The starting design is an antibody Fv modeled against a bacterial protein containing a HicB-like antitoxin domain. All structures and binding outcomes described here are predictions from modeled complexes, not measurements.

Target sequence: MKSYIFRVKIEPDEDTWHARVPELEDRGAATWGNSQEEALRNIQEVARMVIEEMLRDGEPIPEGVKVYNEPLVSVTV

Starting design: VH: EVQLVESGGGLVQPGKSLKLSCEASGFTFKDYAMHWVRQAPGRGLESVAYISSKGSTTKYADAVKGRFTVSRDNAKNLLFLQMNILKSEDTAMYYCARLDPPGKYWGQGTMVTVSS VL: DIQMTQSPSSLPASLGDRVTINCQASQDIYFHINWYQQKPGKAPKLLIYYARLSEDGVPSRFSGSGSGRDSSFTISSLESEDIGSYYCQQSLTKYSTFGPGTKLEIK

Modelled complex:
């Protein structure tokens, strides 16, 4: 089981929220949501798709994406 | 469960007006952007109007700009489409939809027929 | 606005056939495409989103792919309940647009 870690940029877009992963944006890692929480959930699913496609195609993972061979937990304080 | 129920369709003469309503339930309506999508008989789906969650931003298909107005009443969970100067080309089933990703919530539609 | 095209417009097929429907966007939409099924007199039903992810309860015979401007939707083995119209939709922007549709019929 591998974990892929990258930062997400979430910005207001009128009264919705735009989310993107800069390291994966040239592959379509951008989406939106009606709240910050929704946009974050949506970009996680989109980013997973991008990573899975790159692995399927044998493409190298970008430098800004950290890769771990174990499950990870994130905590925000 | 999310439900969207349209009403207000009917037979109307060209040049006249009609106002459609959509009643939403099963989600916090005021937090979601909403859409009107129409389908002429035997034809495909066409996005007609978009309105942001607070109603501050709207967008329209070119074919309806200046004639249709989308609005909402967040206190009553209602979405509206005011259709003015109706043309025969506006004959369609009109769907209320919530199309934030992944885009799965649709009403059953209300039929508008514009005929003399 | 992003314009969507779809081919074929009508698709006669036999039970058990592999069926493929194509969609093309006027600009790069990456994998931001949805596929809907519509039965006569019913609202559209979401089947596939983000080009290849299945909505809950969608049979595994339905699949999709796509990147850039091009995408496709496939039914691996046609069943009688699959008859209806199919629409692609770009989901890159919140101002969605739809393809013109493909009517799938038994020949």
């Amino acid at each position: 089981m591998k974990s892929y870690i990258f930062r997400v940029k979430i910005e207001p877009d009128e009264d919705t929220w735009h989310a993107r992963v800069p390291e994966l944006e040239d592959r379509g890692a951008a989406t939106w949501g009606n709240s910050q929480e929704e946009a974050l959930r949506n970009i996680q699913e989109v980013a997973r798709m991008v990573i899975e496609e790159m692995l399927r195609d044998g493409e190298p993972i970008p430098e800004g994406v950290k890769v771990y061979n174990e499950p990870l937990v994130s905590v925000t304080v | 469960e999310v439900q969207l129920v349209e009403s207000g369709g009917g037979l109307v003469q060209p040049g006249k007006s009609l106002k459609l309503s959509c009643e939403a339930s099963g989600f916090t309506f005021k937090d979601y952007a909403m859409h009107w999508v129409r389908q002429a008989p035997g034809r495909g789906l066409e996005s007609v109007a978009y309105i942001s969650s607070k109603g501050s931003t709207t967008k329209y298909a070119d074919a309806v700009k200046g004639r249709f107005t989308v609005s909402r009443d967040n206190a009553k969970n209602l979405l509206f489409l005011q259709m003015n100067i109706l043309k025969s080309e506006d004959t369609a089933m009109y769907y209320c939809a919530r199309l934030d990703p992944p885009g799965k919530y649709w009403g059953q539609g209300t039929m508008v027929t514009v005929s003399s | 606005d992003i314009q969507m095209t779809q081919s074929p417009s009508s698709l006669p097929a036999s039970l058990g056939d592999r069926v493929t429907i194509n969609c093309q966007a006027s600009q790069d939409i990456y994998f931001h495409i949805n596929w809907y099924q519509q039965k006569p007199g019913k609202a559209p039903k979401l089947l596939i989103y983000y080009a290849r992810l299945s909505e809950d309860g969608v049979p595994s015979r339905f699949s999709g792919s796509g990147s850039g401007r091009d995408s496709s939707f496939t039914i691996s083995s046609l069943e009688s309940e699959d008859i209806g119209s199919y629409y692609c939709q770009q989901s890159l922007t919140k101002y969605s647009t739809f393809g013109p549709g493909t009517k799938l019929e038994i020949k």

Numbering is sequential along each chain. The prefixes H: and L: mark the binder's heavy and light chains, and unprefixed residues belong to the target.

CDR-H2 lies against the target's acidic loop at E14 and D15, which CDR-L3 also reaches through L:K94 and L:Y95. CDR-H1 meets N34, and CDR-H3 rests on the strand residue W32. CDR-L1 runs from R27 and G28 to the helix carrying V46, M49 and V50, while CDR-L2 and the framework residue L:Y49 follow that helix from E45 to E52. Each mutant is built on, and compared with, the best design so far, termed the working design.

The predicted effect of H:D31T/L:K94A on binding, judged against the starting design, is a large reduction. H:D31 only grazes N34, whereas L:K94 forms salt bridges with D13 and E14, hydrogen bonds to T16 and the D13 backbone, and lies against W32. The mutant cannot be placed reliably on the target. Alanine has neither the charge nor the reach of lysine, making it the likelier cause, although this pair does not separate the two mutations.

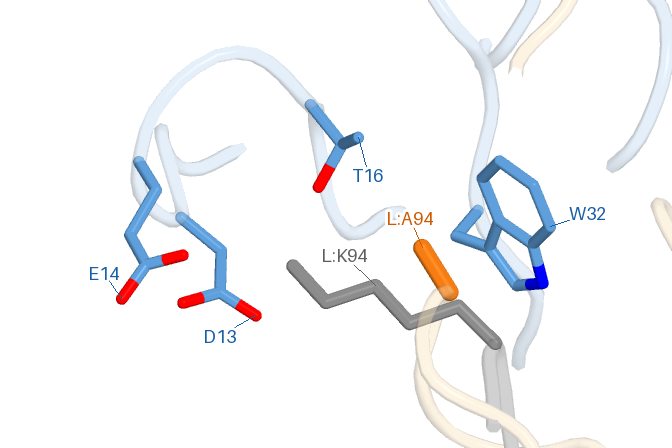
L:K94A beside target D13, E14, T16 and W32, with the old side chain in gray, the new one in orange and target residues in blue. Each close-up shows one of several predicted models, with close polar atoms joined by dashes; the text counts only contacts that most of the models share.

Following L:Y49P/Y95I, the complex is predicted to show impaired binding. L:Y49 and L:Y95 hydrogen bond to E45 and E14, respectively, and neither replacement holds a lasting contact. Neighboring residues shift, with L:F31 losing V46 and reaching E53. Both mutations remove a hydroxyl suited to a carboxylate, and proline may also distort the framework, but their shares of the loss are unresolved.

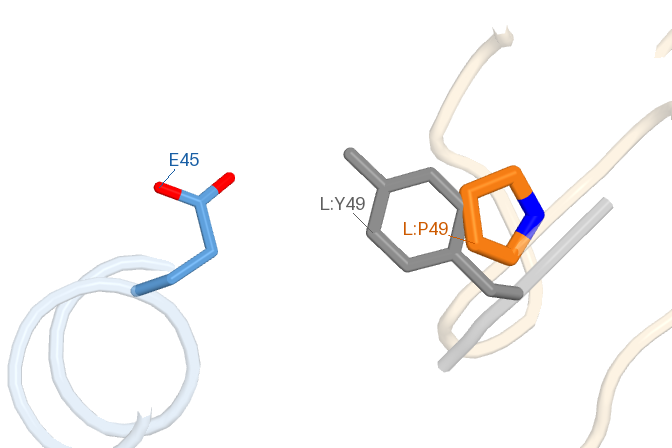
L:Y49P shown with target E45.

In terms of predicted binding, L:L53Y is neither a gain nor a loss. The leucine touches E45 and M49. Tyrosine keeps M49 and exchanges the E45 contact for a hydrogen bond to E52, while H:S53 and H:K54 lose hydrogen bonds to D15. These changes may offset one another, and the starting design remains the working design.

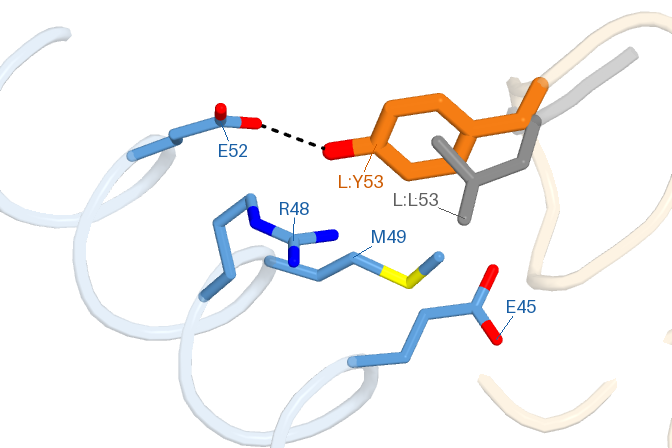
L:L53Y among target E45, R48, M49 and E52.

The computed effect of H:D31P on binding is a reduction. Aspartate and proline both only brush N34, and the contact lost is a distant one, between L:L53 and E45. Local contacts do not explain the result, though proline may restrict the CDR-H1 backbone unfavorably.

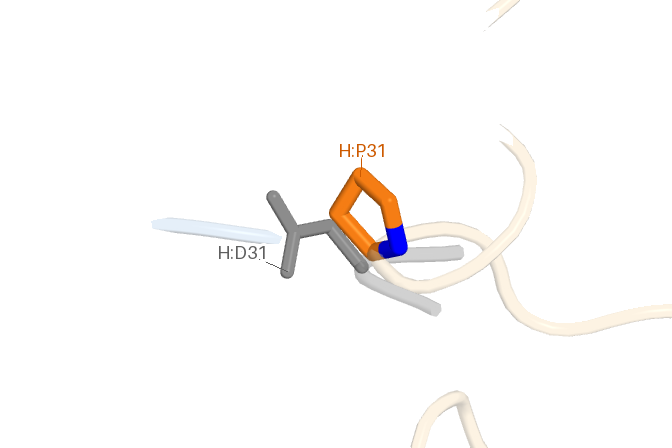
H:D31P, with no target residue near enough to be drawn.

Following L:L53K, the modeled complex shows improved binding. Lysine retains the leucine's contact with M49, drops that with E45 and forms no salt bridge, so the contacts offer no clear account of the gain. A positive charge may suit the acidic surroundings of E45 and E52 at longer range, an advantage that neither leucine nor tyrosine would have. This mutant becomes the working design.

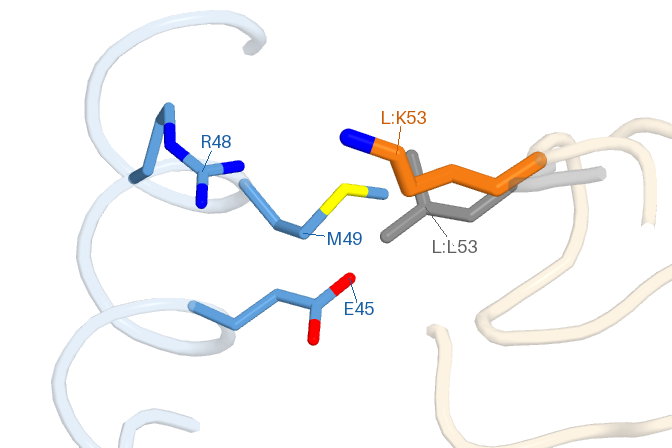
L:L53K alongside target E45, R48 and M49.

In terms of expected binding, L:K94M is a step backward from the working design. Methionine is long enough to lie against T16 and W32, but the salt bridges to D13 and E14 and the hydrogen bonds to D13 and T16 disappear. Because it approximates lysine in shape, the loss points to the charged amino group as an important feature of this position.

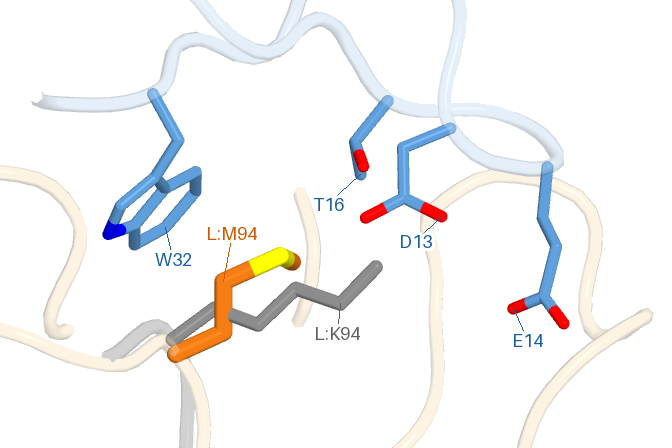
L:K94M with target D13, E14, T16 and W32.

The predicted effect of H:S53N, judged against the working design, is neutral. In this background the serine makes only glancing contact with D15, and asparagine skims both D15 and N34. H:S56 gains a backbone hydrogen bond to D15 without apparent benefit. The position seems to accept either small polar residue, and serine is retained.

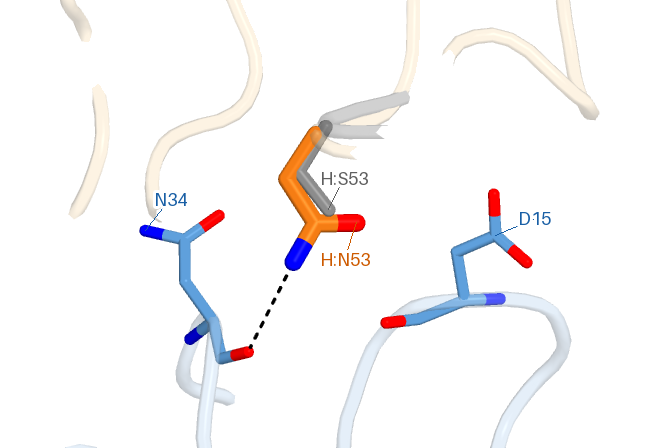
H:S53N near target D15 and N34.

Following L:F31T, the complex is computed to bind less well. The phenylalanine covers a largely nonpolar patch made by G28, V46, M49 and V50. Threonine leaves this patch and only grazes E53, and L:R52 also loses its contact with M49. The short, polar side chain is probably a poor cover for this surface.

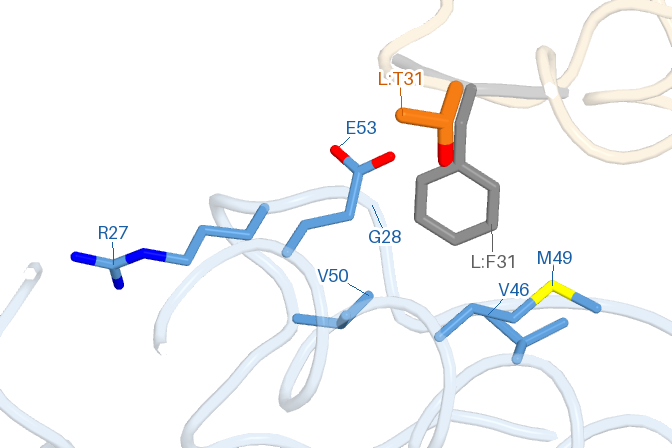
L:F31T with target R27, G28, V46, M49, V50 and E53.

In terms of predicted binding, L:Y30I is a large step backward. The tyrosine rests against R27 and G28, and with isoleucine the model finds no dependable binding arrangement. A flat ring can lie along an arginine side chain and the exposed backbone of a glycine, a fit that a branched aliphatic group is unlikely to reproduce.

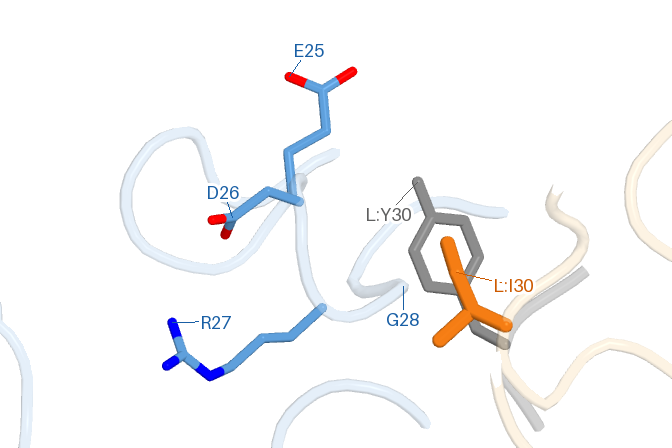
L:Y30I next to target E25, D26, R27 and G28.

The modeled effect of L:Y30R on binding is a large reduction. The tyrosine's contacts with R27 and G28 again give way to an uncertain placement of the binder. Arginine might be repelled by R27, but charge cannot account for the isoleucine result. Loss of the tyrosine ring or its hydroxyl is the simpler explanation for both.

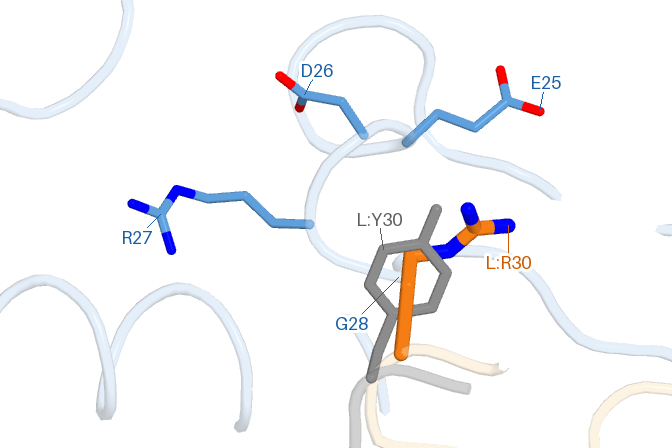
L:Y30R next to target E25, D26, R27 and G28.

Following H:P102N, the complex is predicted to show improved binding. This CDR-H3 proline has no persistent target contact, whereas asparagine lies against E38 and hydrogen bonds to N42. In addition, H:Y32 gains a hydrogen bond to E38, H:P101 reaches N42, and H:D100 no longer sits near the like charge of E38. The amide, perhaps helped by a freer backbone, appears to let the heavy chain engage the polar start of the helix. The mutation joins L:L53K in the working design.

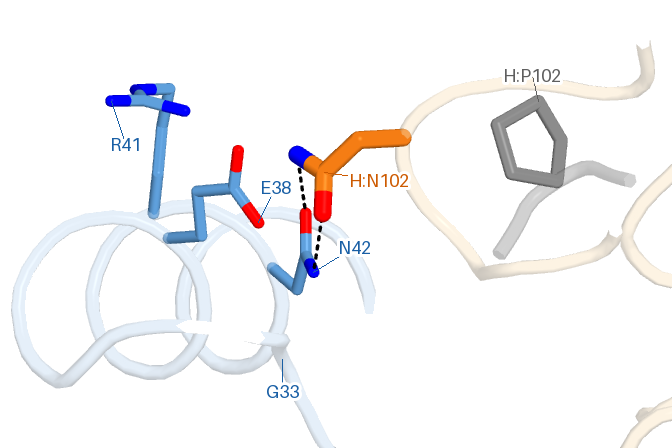
H:P102N with target G33, E38, R41 and N42, the previous binder superimposed on the new pose.

In terms of computed binding, L:F31I/Y50I is an improvement over the working design. L:I31 keeps only M49 from the patch covered by phenylalanine, and L:I50 keeps E45 and M49 but releases V46. L:Y49 gains a hydrogen bond and close contact with E45, while the L:K53 contact with M49 and the hydrogen bonds from H:A33 to N34 and L:Y95 to E14 are lost.

The improvement therefore does not reflect broader coverage by the mutated residues. Compact nonpolar side chains may fit better around M49, which would agree with the poorer result for polar threonine at L:31. Neither mutation can be credited alone, and both are carried forward.

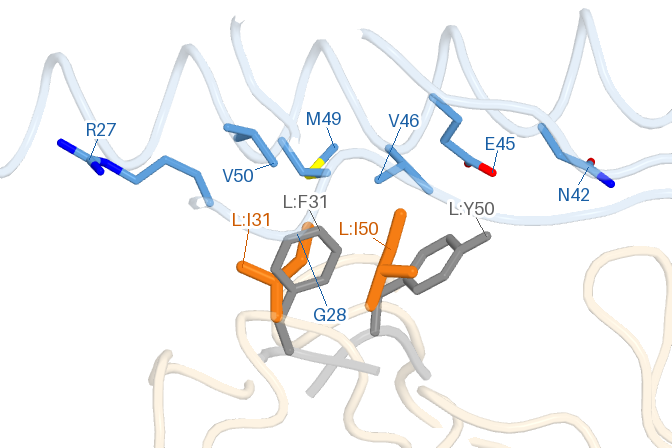
L:F31I/Y50I with target R27, G28, N42, E45, V46, M49 and V50.

The predicted effect of H:S52R, judged against the working design, is a reduction. Serine sits against D15 and hydrogen bonds to it. Arginine instead forms salt bridges with D13, E14 and D15 and bonds to the D13 backbone. However, L:K94 loses its own bond to that backbone, H:S56 its bond to D15, and H:T57 its contact with E14. Despite its complementary charge, the larger residue seems to displace partners that already serve this loop.

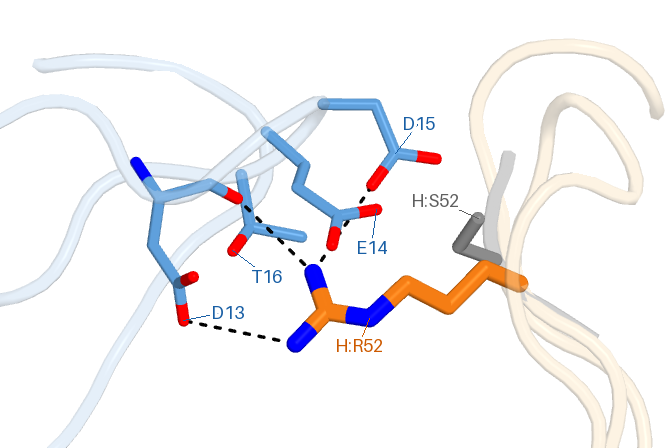
H:S52R with target D13, E14, D15 and T16.

Following H:A33G, the modeled complex shows essentially unchanged binding. Alanine is by now only marginally in touch with N34, and glycine makes no sustained contact. Elsewhere, L:R52 loses a hydrogen bond to the M49 backbone. The methyl group appears to contribute little, and the mutation is not adopted.

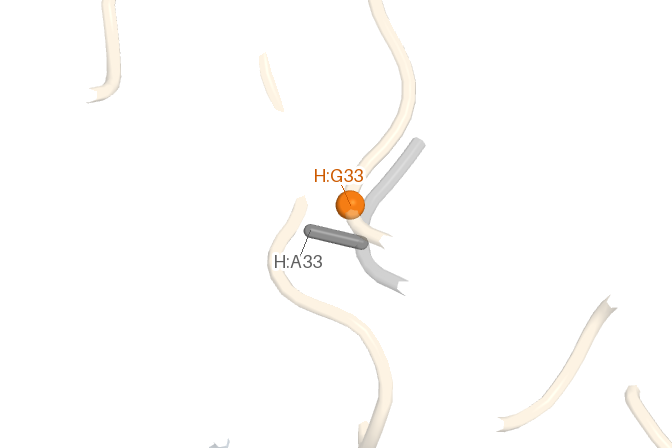
H:A33G, with no target residue within drawing range.

In terms of expected binding, L:T93D is level with the working design. Threonine and aspartate both merely skim W32, and no other contact changes. The side chain is probably too peripheral for its new negative charge to matter, even beside L:K94. Threonine is kept.

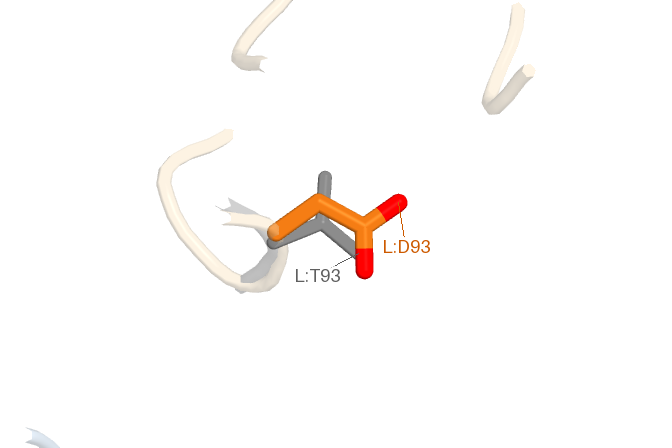
L:T93D, with no target residue close enough to appear.

The computed effect of H:K54S/L:H32N on binding is a large reduction. H:S54 preserves the lysine's backbone hydrogen bond to D15 and replaces its close packing there with a further hydrogen bond. L:H32 bonds to the backbone of both G28 and A30 and touches V46, whereas asparagine retains only the G28 bond. L:R52 also loses its links to the M49 backbone and E52. The light-chain mutation gives up more, but this mutant alone cannot establish the cause.

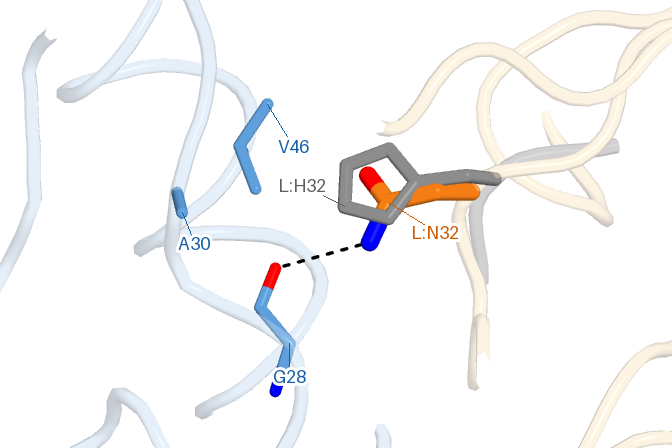
L:H32N from the H:K54S/L:H32N mutant, with target G28, A30 and V46.

Following H:T57S/L:H32N, the complex is predicted to show greatly impaired binding. H:S57 hydrogen bonds to E14, against which the threonine simply rests, and contacts around D15 rearrange. L:N32 again holds G28 without A30 or V46. Suspicion falls on the mutation shared with the preceding mutant.

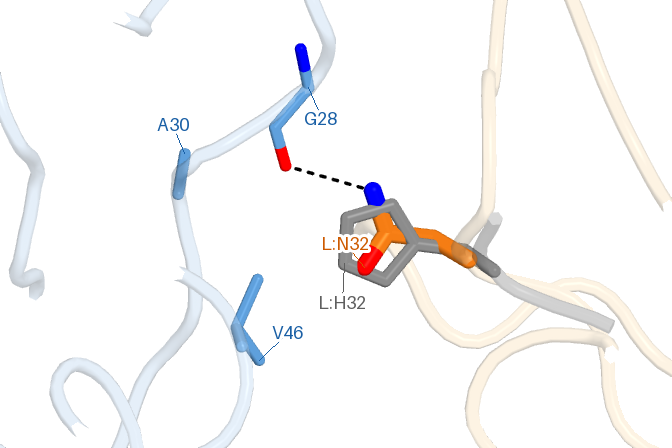
L:H32N from the H:T57S/L:H32N mutant, with target G28, A30 and V46.

In terms of predicted binding, L:H32N alone is a large step backward. The A30 bond and V46 contact are lost, as are the L:R52 links to M49 and E52, and a new contact between L:I50 and V46 does not compensate. The imidazole ring apparently spans G28 and A30 while covering V46 in a way the smaller amide cannot. This mutation is sufficient to explain the decline of both double mutants containing it, leaving the individual effects of H:K54S and H:T57S unknown.

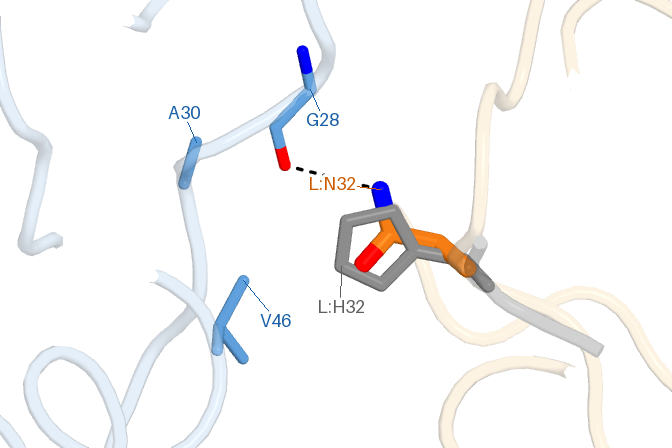
The single mutation L:H32N with target G28, A30 and V46.

The best design overall carries H:P102N and L:F31I/Y50I/L53K. It is predicted to bind far better than the starting design, and its interface is modeled with confidence.

Final design: VH: EVQLVESGGGLVQPGKSLKLSCEASGFTFKDYAMHWVRQAPGRGLESVAYISSKGSTTKYADAVKGRFTVSRDNAKNLLFLQMNILKSEDTAMYYCARLDPNGKYWGQGTMVTVSS VL: DIQMTQSPSSLPASLGDRVTINCQASQDIYIHINWYQQKPGKAPKLLIYIARKSEDGVPSRFSGSGSGRDSSFTISSLESEDIGSYYCQQSLTKYSTFGPGTKLEIK

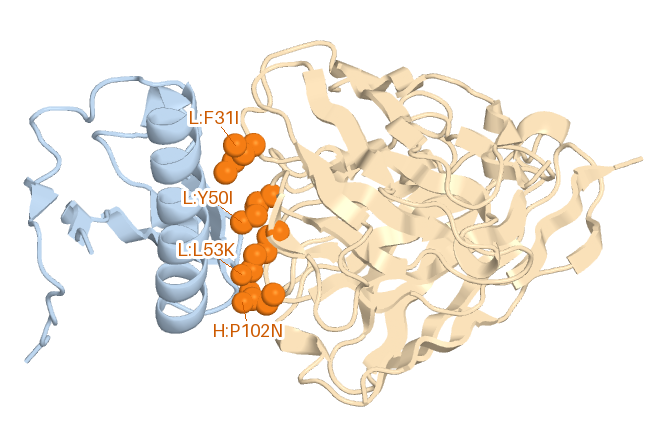
The whole final complex, with the target in pale blue, the binder in pale orange and side chains that differ from the start as orange spheres.

The predictions favor a binder that retains tyrosine at L:30 against R27 and G28, histidine at L:32 between the G28 and A30 backbone and V46, and lysine at L:94 reaching past W32 to D13 and E14. At the acidic loop they prefer a small hydrogen-bonding residue at H:52 for D15. Along the helix they favor asparagine at H:102 for E38 and N42, paired isoleucines at L:31 and L:50 around M49, and lysine at L:53, although the basis for that lysine is unclear and it ends up near the like-charged R48. L:Y49 and L:R52 accompany these with polar contacts to E45, E52 and E53. H:33, H:53 and L:93 tolerate the substitutions examined.

The models disfavor replacing L:Y30 with isoleucine or arginine, L:H32 with asparagine, or L:K94 with an uncharged residue. They also disfavor threonine at L:31, proline at H:31 and the L:Y49P/Y95I pair. Arginine at H:52 is likewise best avoided: on this acidic loop, extra salt bridges bring no predicted benefit when they come at the expense of neighboring contacts.